# Designing a minibinder for a DUF1934 protein

The target is a DUF1934 domain-containing protein from Bacilli.

Target sequence: MSSVQRNIKVKLQTTIDDQGSKEHNEIKSTGKFYRKGKMDVLIFDEIMEKEMKVKNFITIQEGSVNIKRTGLVSMNQKFDINRRTENVYKHPHGAIHMETFTKKIAYKLKDEACGQLILSYTVKLNGQPDERKHELILSFNEEDSQ

Starting binder sequence: SKEEFRRAVEEFERKNGKSSKKSLIALLKRLRREFPGIFTEEDVYFFLPALPALSNREVVEILKRYAQ

The predicted pose of the binder on its target:
């Protein structure tokens, strides 16, 4: 059964360590949080310039996270703790084959709609031996209970 | 030209230390503006969902394919 959707403020912090070269990105937005059975769902938009939007649809369950980002096309990443997963993202000049190995999923829900997700994982592209280390921290708080 | 396109991408690559995704988005918009026969508005939209999941180096490698 789904819970009532709650309004949340979201902060998504990502770090990519590419052979010692670190890149940081931070997104702040508002969105929705609800529970469906044993699955927690977060939905929020990332607004680019000229109101171009990328919708983030994140599902969290025990040992597993799915992140779907939808713009003109969709990119879907599955994170299964201590497992390798794969996704293919198509672009005009070919496909990007991503192999993700999830090292850590830490999820704490402090209240009905306040919590934090931490993902640590590595990514290989197109069968290349180089791995990039990723850290993702998603923090959310219920927006104004009043 | 494709040669000029490649040169613009390589220039960004040389400056690609701790660049934010803002600088990468700026590059995509520049490439669309300056090389519309090679890189279109639709190409910019294809990159947007992937930007948080790719390093700047990985995006640069994909962009170089447009110059081939």
């Amino acid at each position: 059964m789904s819970s009532v959707q709650r309004n949340i403020k979201v902060k998504l912090q990502t770090t990519i360590d590419d052979q010692g070269s670190k890149e940081h990105n931070e997104i702040k937005s508002t969105g929705k949080f609800y529970r469906k059975g044993k699955m927690d769902v977060l939905i929020f938009d990332e607004i680019m310039e000229k109101e171009m939007k990328v919708k983030n649809f994140i599902t969290i369950q025990e040992g597993s996270v799915n992140i779907k980002r939808t713009g003109l096309v969709s990119m879907n990443q599955k994170f299964d703790i201590n497992r390798r997963t794969e996704n293919v993202y198509k672009h005009p000049h070919g496909a990007i084959h991503m192999e993700t190995f999830t090292k850590k999923i830490a999820y704490k829900l402090k209240d009905e709609a306040c919590g934090q997700l931490i993902l640590s994982y590595t990514v290989k592209l197109n069968g290349q031996p180089d791995e990039r280390k990723h850290e993702l921290i998603l923090s959310f708080n219920e927006e104004d209970s009043q | 030209s494709k040669e000029e396109f490649r040169r613009a991408v390589e220039e960004f690559e040389r400056k690609n230390g701790k660049s934010s995704k803002k600088s990468l988005i700026a590059l995509l918009k520049r490439l669309r503006r300056e090389f519309p026969g090679i890189f279109t508005e639709e190409d910019v939209y294809f990159f947007l969902p992937a930007l948080p999941a790719l390093s700047n180096r990985e995006v640069v490698e994909i962009l170089k394919r447009y110059a081939q």

Nothing here is measured; every structure and outcome is a computed prediction.

1. Could N16S, at a binder loop residue that only grazes target S21, weaken the interaction? Unlikely; predicted binding stays similar. Serine makes no lasting contact, suggesting that little depends on this one. The starting design remains the template, the best design so far, on which each candidate is built.

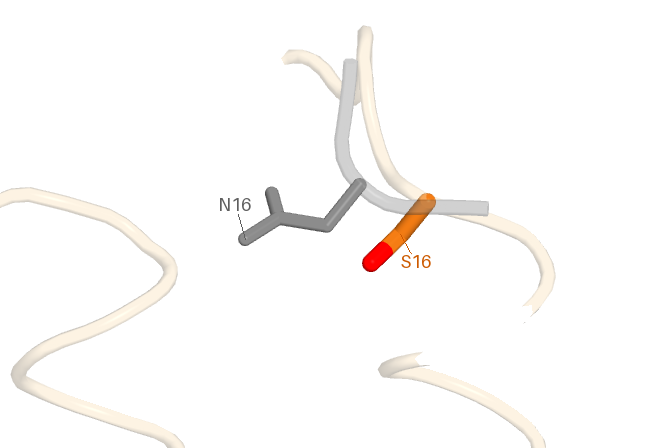
N16S, with no target residue near enough to draw; close-ups show old side chains in gray, new ones in orange and target residues in blue. Throughout, dashed lines are the polar contacts of just the one model drawn; the text counts only contacts that most of the models share.

2. Binder E58 rests against target L125 and forms a salt bridge with target R132. Does E58Q improve binding, or is it a liability? Neither; it is predicted to be neutral, and the template stays. Glutamine still touches both residues without the salt bridge, so the charge appears dispensable.

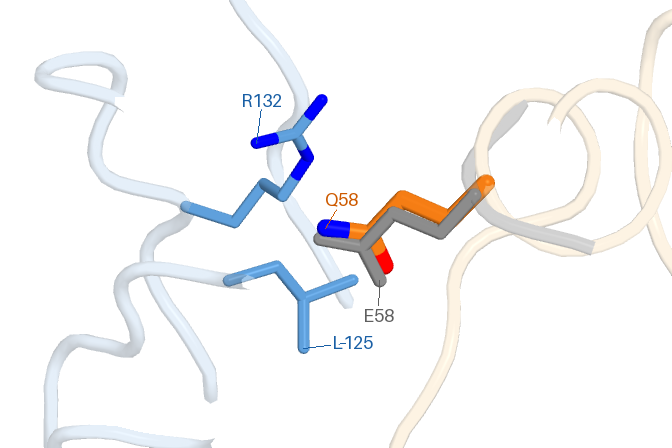
E58Q with target L125 and R132.

3. Binder F46 makes a backbone hydrogen bond to target Y89, which binder A50 also touches. What is the expected affinity change for F46W/A50Q? A decrease, so the candidate is dropped. Tryptophan spreads over target V73, K90, H91, P92 and I96 and hydrogen-bonds to the K90 backbone, while glutamine meets target M75. These added contacts do not explain the loss, and neither substitution can be blamed alone.

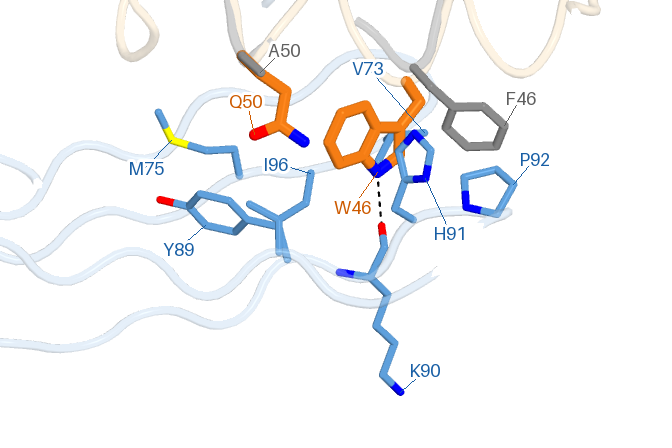
F46W/A50Q with target V73, M75, Y89, K90, H91, P92 and I96.

4. Binder I25 brushes target M48, binder P49 and P52 lie against target R69, and binder A53 meets target M75. Does I25E/P49A/P52Q/A53T gain or lose affinity? It gains predicted affinity and becomes the template. Binder E25 has no stable contact, but A49 makes a backbone hydrogen bond to target R69. The glutamine hydrogen-bonds to target T14 and touches I27 and R69; the threonine hydrogen-bonds to target R69 and nestles against M75, Y89 and M98. New polar bonds and the removal of two prolines from helix 3 may both help, though their effects cannot be separated.

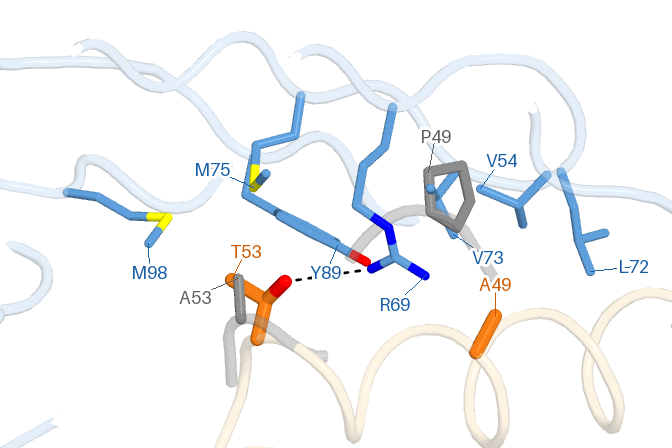
A53T and P49A with target V54, R69, L72, V73, M75, Y89 and M98.

5. Binder F46 now covers target L72, V73 and Y89 through P92. Binder L51 and N56 make backbone hydrogen bonds to target N25 and E23 respectively, while binder E58 meets target L125 and R132. Does F46D/L51S/N56H/E58V reduce affinity? Yes, modelled affinity decreases, and the template stands. Histidine preserves the E23 bond and valine keeps L125, but aspartate and serine hardly reach the target. Trading an aromatic ring for a charge on a largely hydrophobic patch is one plausible cause.

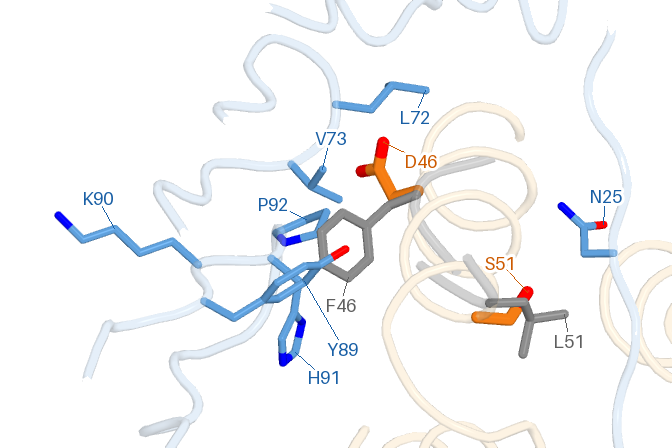
F46D and L51S with target N25, L72, V73 and Y89 through P92.

6. Binder K18 touches target S21, binder Q52 bonds to target T14, binder R57 forms salt bridges with target D18 and D130, and binder Y66 leans on target H93. Could K18I/Q52T/R57Y/Y66W weaken the interaction? Yes, it is predicted to, and the candidate is set aside. Threonine bonds to target R69 and tryptophan adds target H91, but the S21 contact, T14 bond and salt bridges disappear. Those losses probably outweigh the gains.

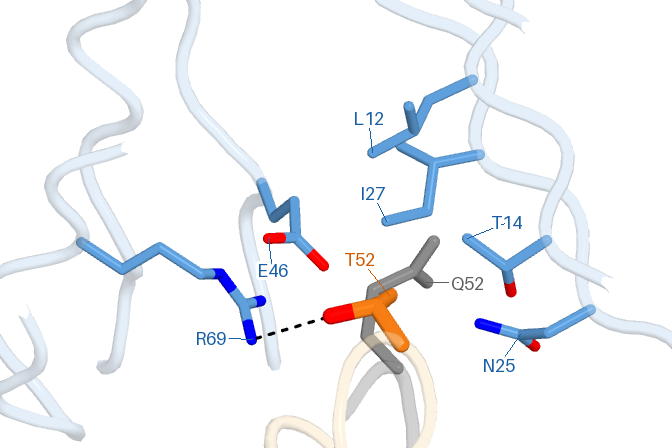
Q52T with target L12, T14, N25, I27, E46 and R69.

7. Binder S55, in the loop between helices 3 and 4, hydrogen-bonds to target D18. Does S55A improve binding, or is it a liability? It is a predicted liability, so serine stays. Alanine touches target I16 but has no hydroxyl to offer D18, and the hydrogen bonds from binder A49 and Q52 also vanish. Serine may help seat this whole stretch.

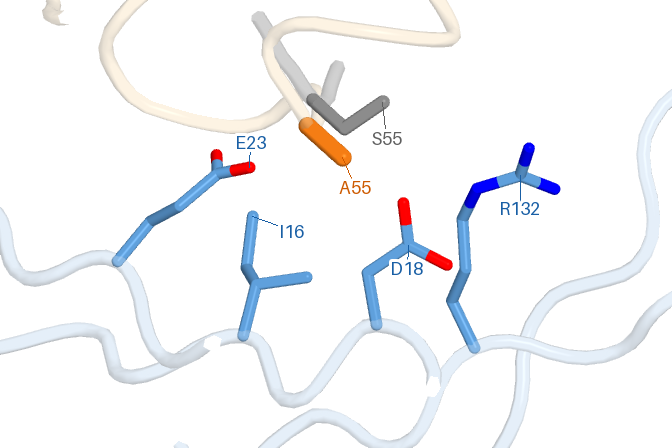
S55A with target I16, D18, E23 and R132.

8. In helix 3, binder L48 skims target M48, and binder L51 has its backbone bond to target N25. What affinity change is expected for L48Y/L51V? A large decrease, leaving the template unchanged. Tyrosine settles against M48, while valine loses the N25 bond. Valine branches close to the backbone and may distort the helix, although the tyrosine could also contribute.

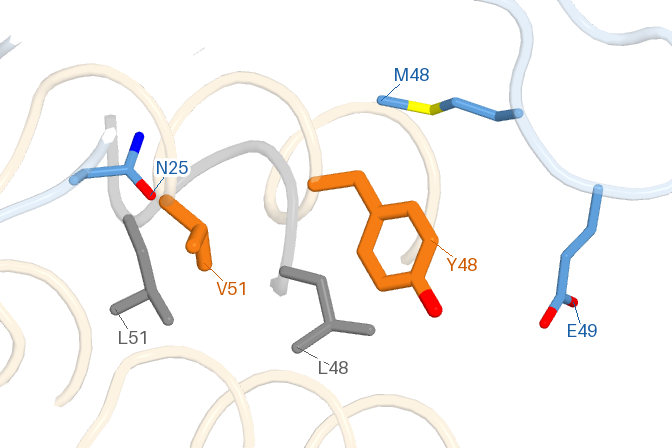
L48Y/L51V with target N25, M48 and E49.

9. Binder loop residues K18 and S55 contact target S21 and D18 respectively. Does K18S/S55Y gain or lose affinity relative to the template? It loses a great deal of predicted affinity and is discarded. The new serine finds no lasting partner. Tyrosine touches target I16, D18, E23 and R132, yet lacks the hydrogen bond to D18. As with alanine, packing seems a poor replacement for that bond, though K18S may share the blame.

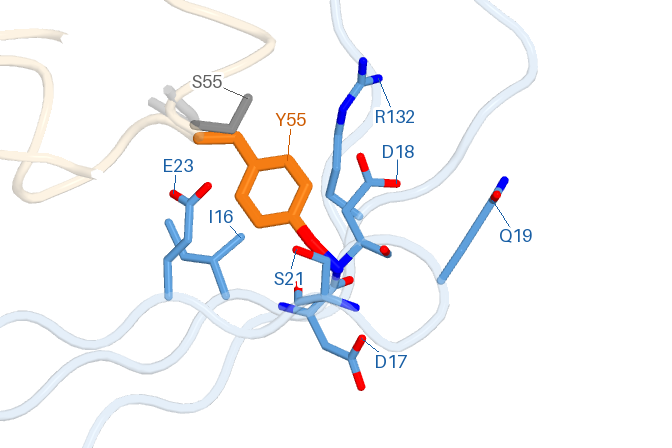
S55Y with target I16, D17, D18, Q19, S21, E23 and R132.

10. Binder V59, in helix 4, has no persistent contact with the target. Does V59I reduce affinity? No, computed affinity increases, and this candidate becomes the template. Isoleucine has no persistent contact either, but binder R65 now touches target H93 and hydrogen-bonds to its backbone. The benefit is presumably indirect, perhaps through the positioning of helix 4.

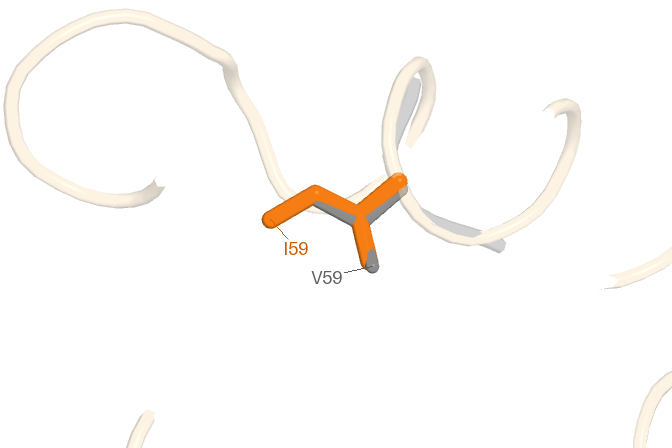
V59I, with no target residue near enough to draw.

11. Binder L51 bonds to target N25, while binder E58 touches target L125 and pairs with R132, close to the target's negative D18. Could L51H/E58L weaken the interaction? Yes, weaker binding is predicted, and the template holds. Histidine only brushes target I16 and N25, leucine retains just L125, and binder R65 leaves target H93. Losing the N25 bond, the R132 contact or both may account for the decline.

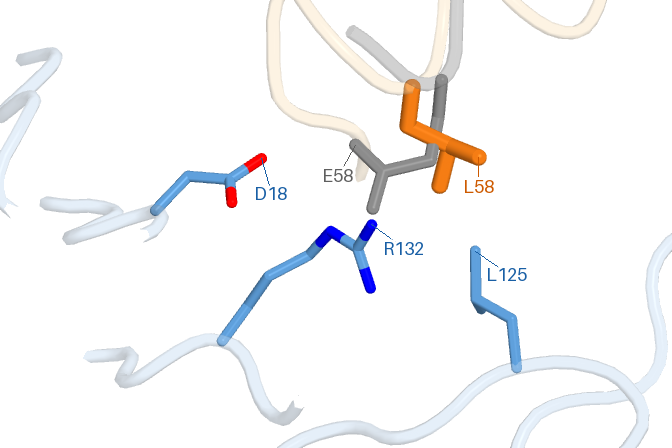
E58L with target D18, L125 and R132.

12. Binder Y66 lies against target P92 and H93, and binder E58 against target L125 and R132. Does E58F/Y66L improve binding, or is it a liability? It is a severe predicted liability and is not kept. Phenylalanine contacts target V123, K124, L125 and R132, and leucine meets target H91 and H93. Meanwhile, binder Y45 loses its hydrogen bond to target E49, and binder F46 loses target P92. Reshaping helix 4 may therefore disturb the fit of helix 3.

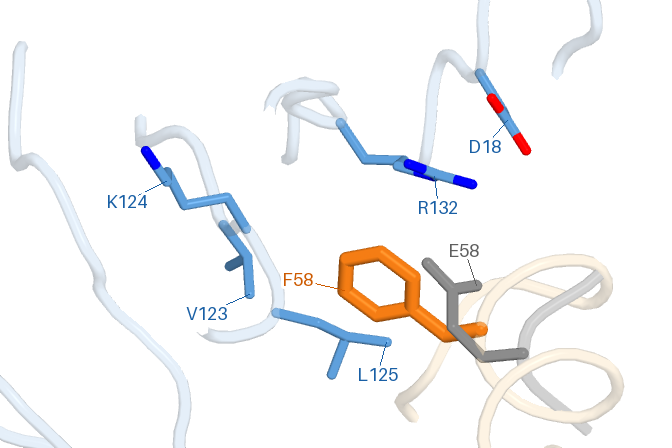
E58F with target D18, V123, K124, L125 and R132.

13. Binder R57 pairs with target D18 and D130 near the target's positive R132, and binder L51 bonds to target N25. What is the expected affinity change for L51D/R57E? A steep decrease, so neither is adopted. Aspartate keeps the N25 bond. Glutamate pairs with R132 but gives up arginine's salt bridges and sits near D18, which loses its bond to binder S55. Repulsion is a likely cause, though replacing the hydrophobic leucine may matter too.

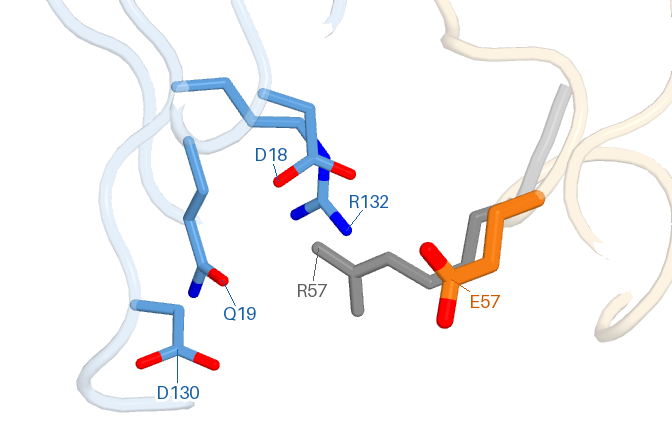
R57E with target D18, Q19, D130 and R132.

14. Binder E42, in helix 3, touches target M52 and L72, while binder E58 still pairs with target R132 near D18. Does E42R/E58T gain or lose affinity? It gains modelled affinity and becomes the template. Arginine keeps only L72. Threonine rests on target L125 and hydrogen-bonds to R132 without bringing negative charge near D18. Since E58Q was neutral, charge removal alone seems insufficient; threonine's hydrogen bond or the new arginine may supply the gain.

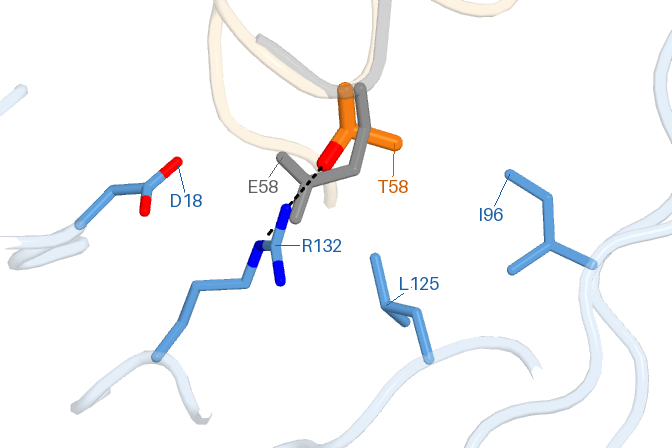
E58T with target D18, I96, L125 and R132.

15. Binder E41 touches target M52, and binder L51 retains its backbone bond to target N25. Does E41L/L51Q reduce affinity? Yes, predicted affinity falls sharply, and the template stays. The candidate cannot be placed reliably on the target, so contacts offer no explanation.

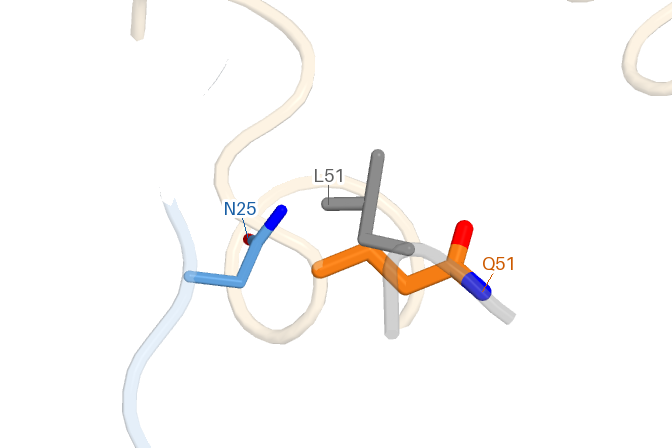
L51Q laid onto the template's pose, with target N25.

16. Binder Y45 lies across target M48, E49, M52 and L72 and hydrogen-bonds to E49, while binder R65 touches target H93. Could Y45M/R65K weaken the interaction? Unlikely; computed binding stays similar, and the template is retained. Methionine covers the same residues without the hydrogen bond, and lysine only grazes target H91 and H93. Packing seems to matter more than the hydroxyl at position 45.

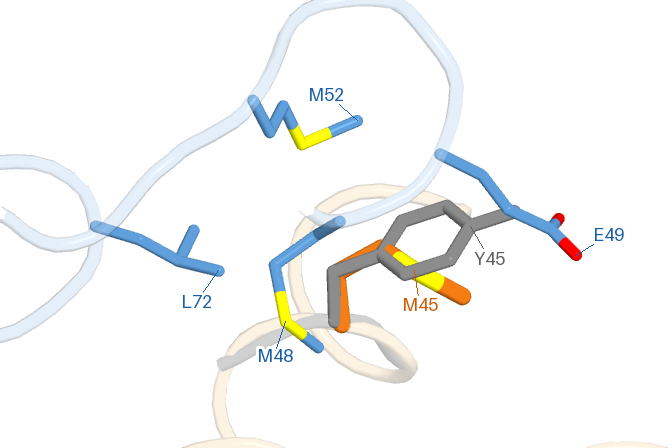
Y45M with target M48, E49, M52 and L72.

The best design is candidate 14, which carries I25E/E42R/P49A/P52Q/A53T/E58T/V59I. It is predicted to bind far better than the starting design, with a confidently modelled interface.

Final binder sequence: SKEEFRRAVEEFERKNGKSSKKSLEALLKRLRREFPGIFTERDVYFFLAALQTLSNRTIVEILKRYAQ

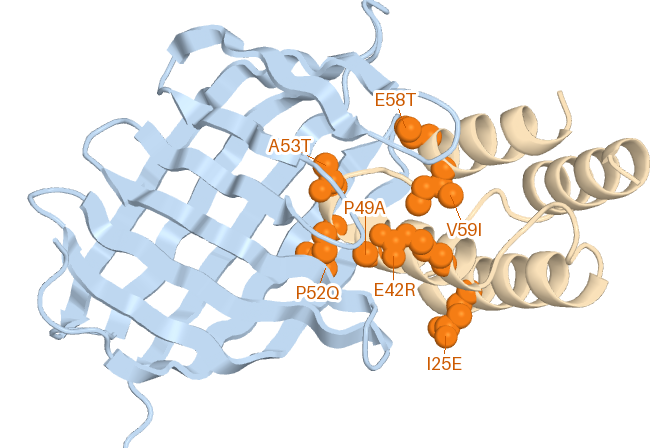
The final complex, with the target in pale blue, the binder in pale orange and side chains that differ from the start as orange spheres.

The predictions favor an interface carried by binder helices 3 and 4 and their connecting loop. In helix 3, they favor tyrosine or methionine at 45 against target M48, M52 and L72, and phenylalanine at 46 against target V73, Y89, H91 and P92. Binder A49, Q52 and T53 are favored as a group, hydrogen-bonding to target R69 and T14. Further along, the preferences are a small hydroxyl at 55 for target D18, arginine at 57 for target D18 and D130, and isoleucine at 59 despite its lack of steady contact. Threonine at 58, facing target L125 and R132, is favored together with arginine at 42.

The predictions disfavor losing the serine at 55. They also argue against acidic residues at 46 or 57, hydrophobic residues at 58 and replacing binder L51, although those changes are tested only alongside others. Bulkier side chains that merely touch more of this target do not reliably improve predicted binding.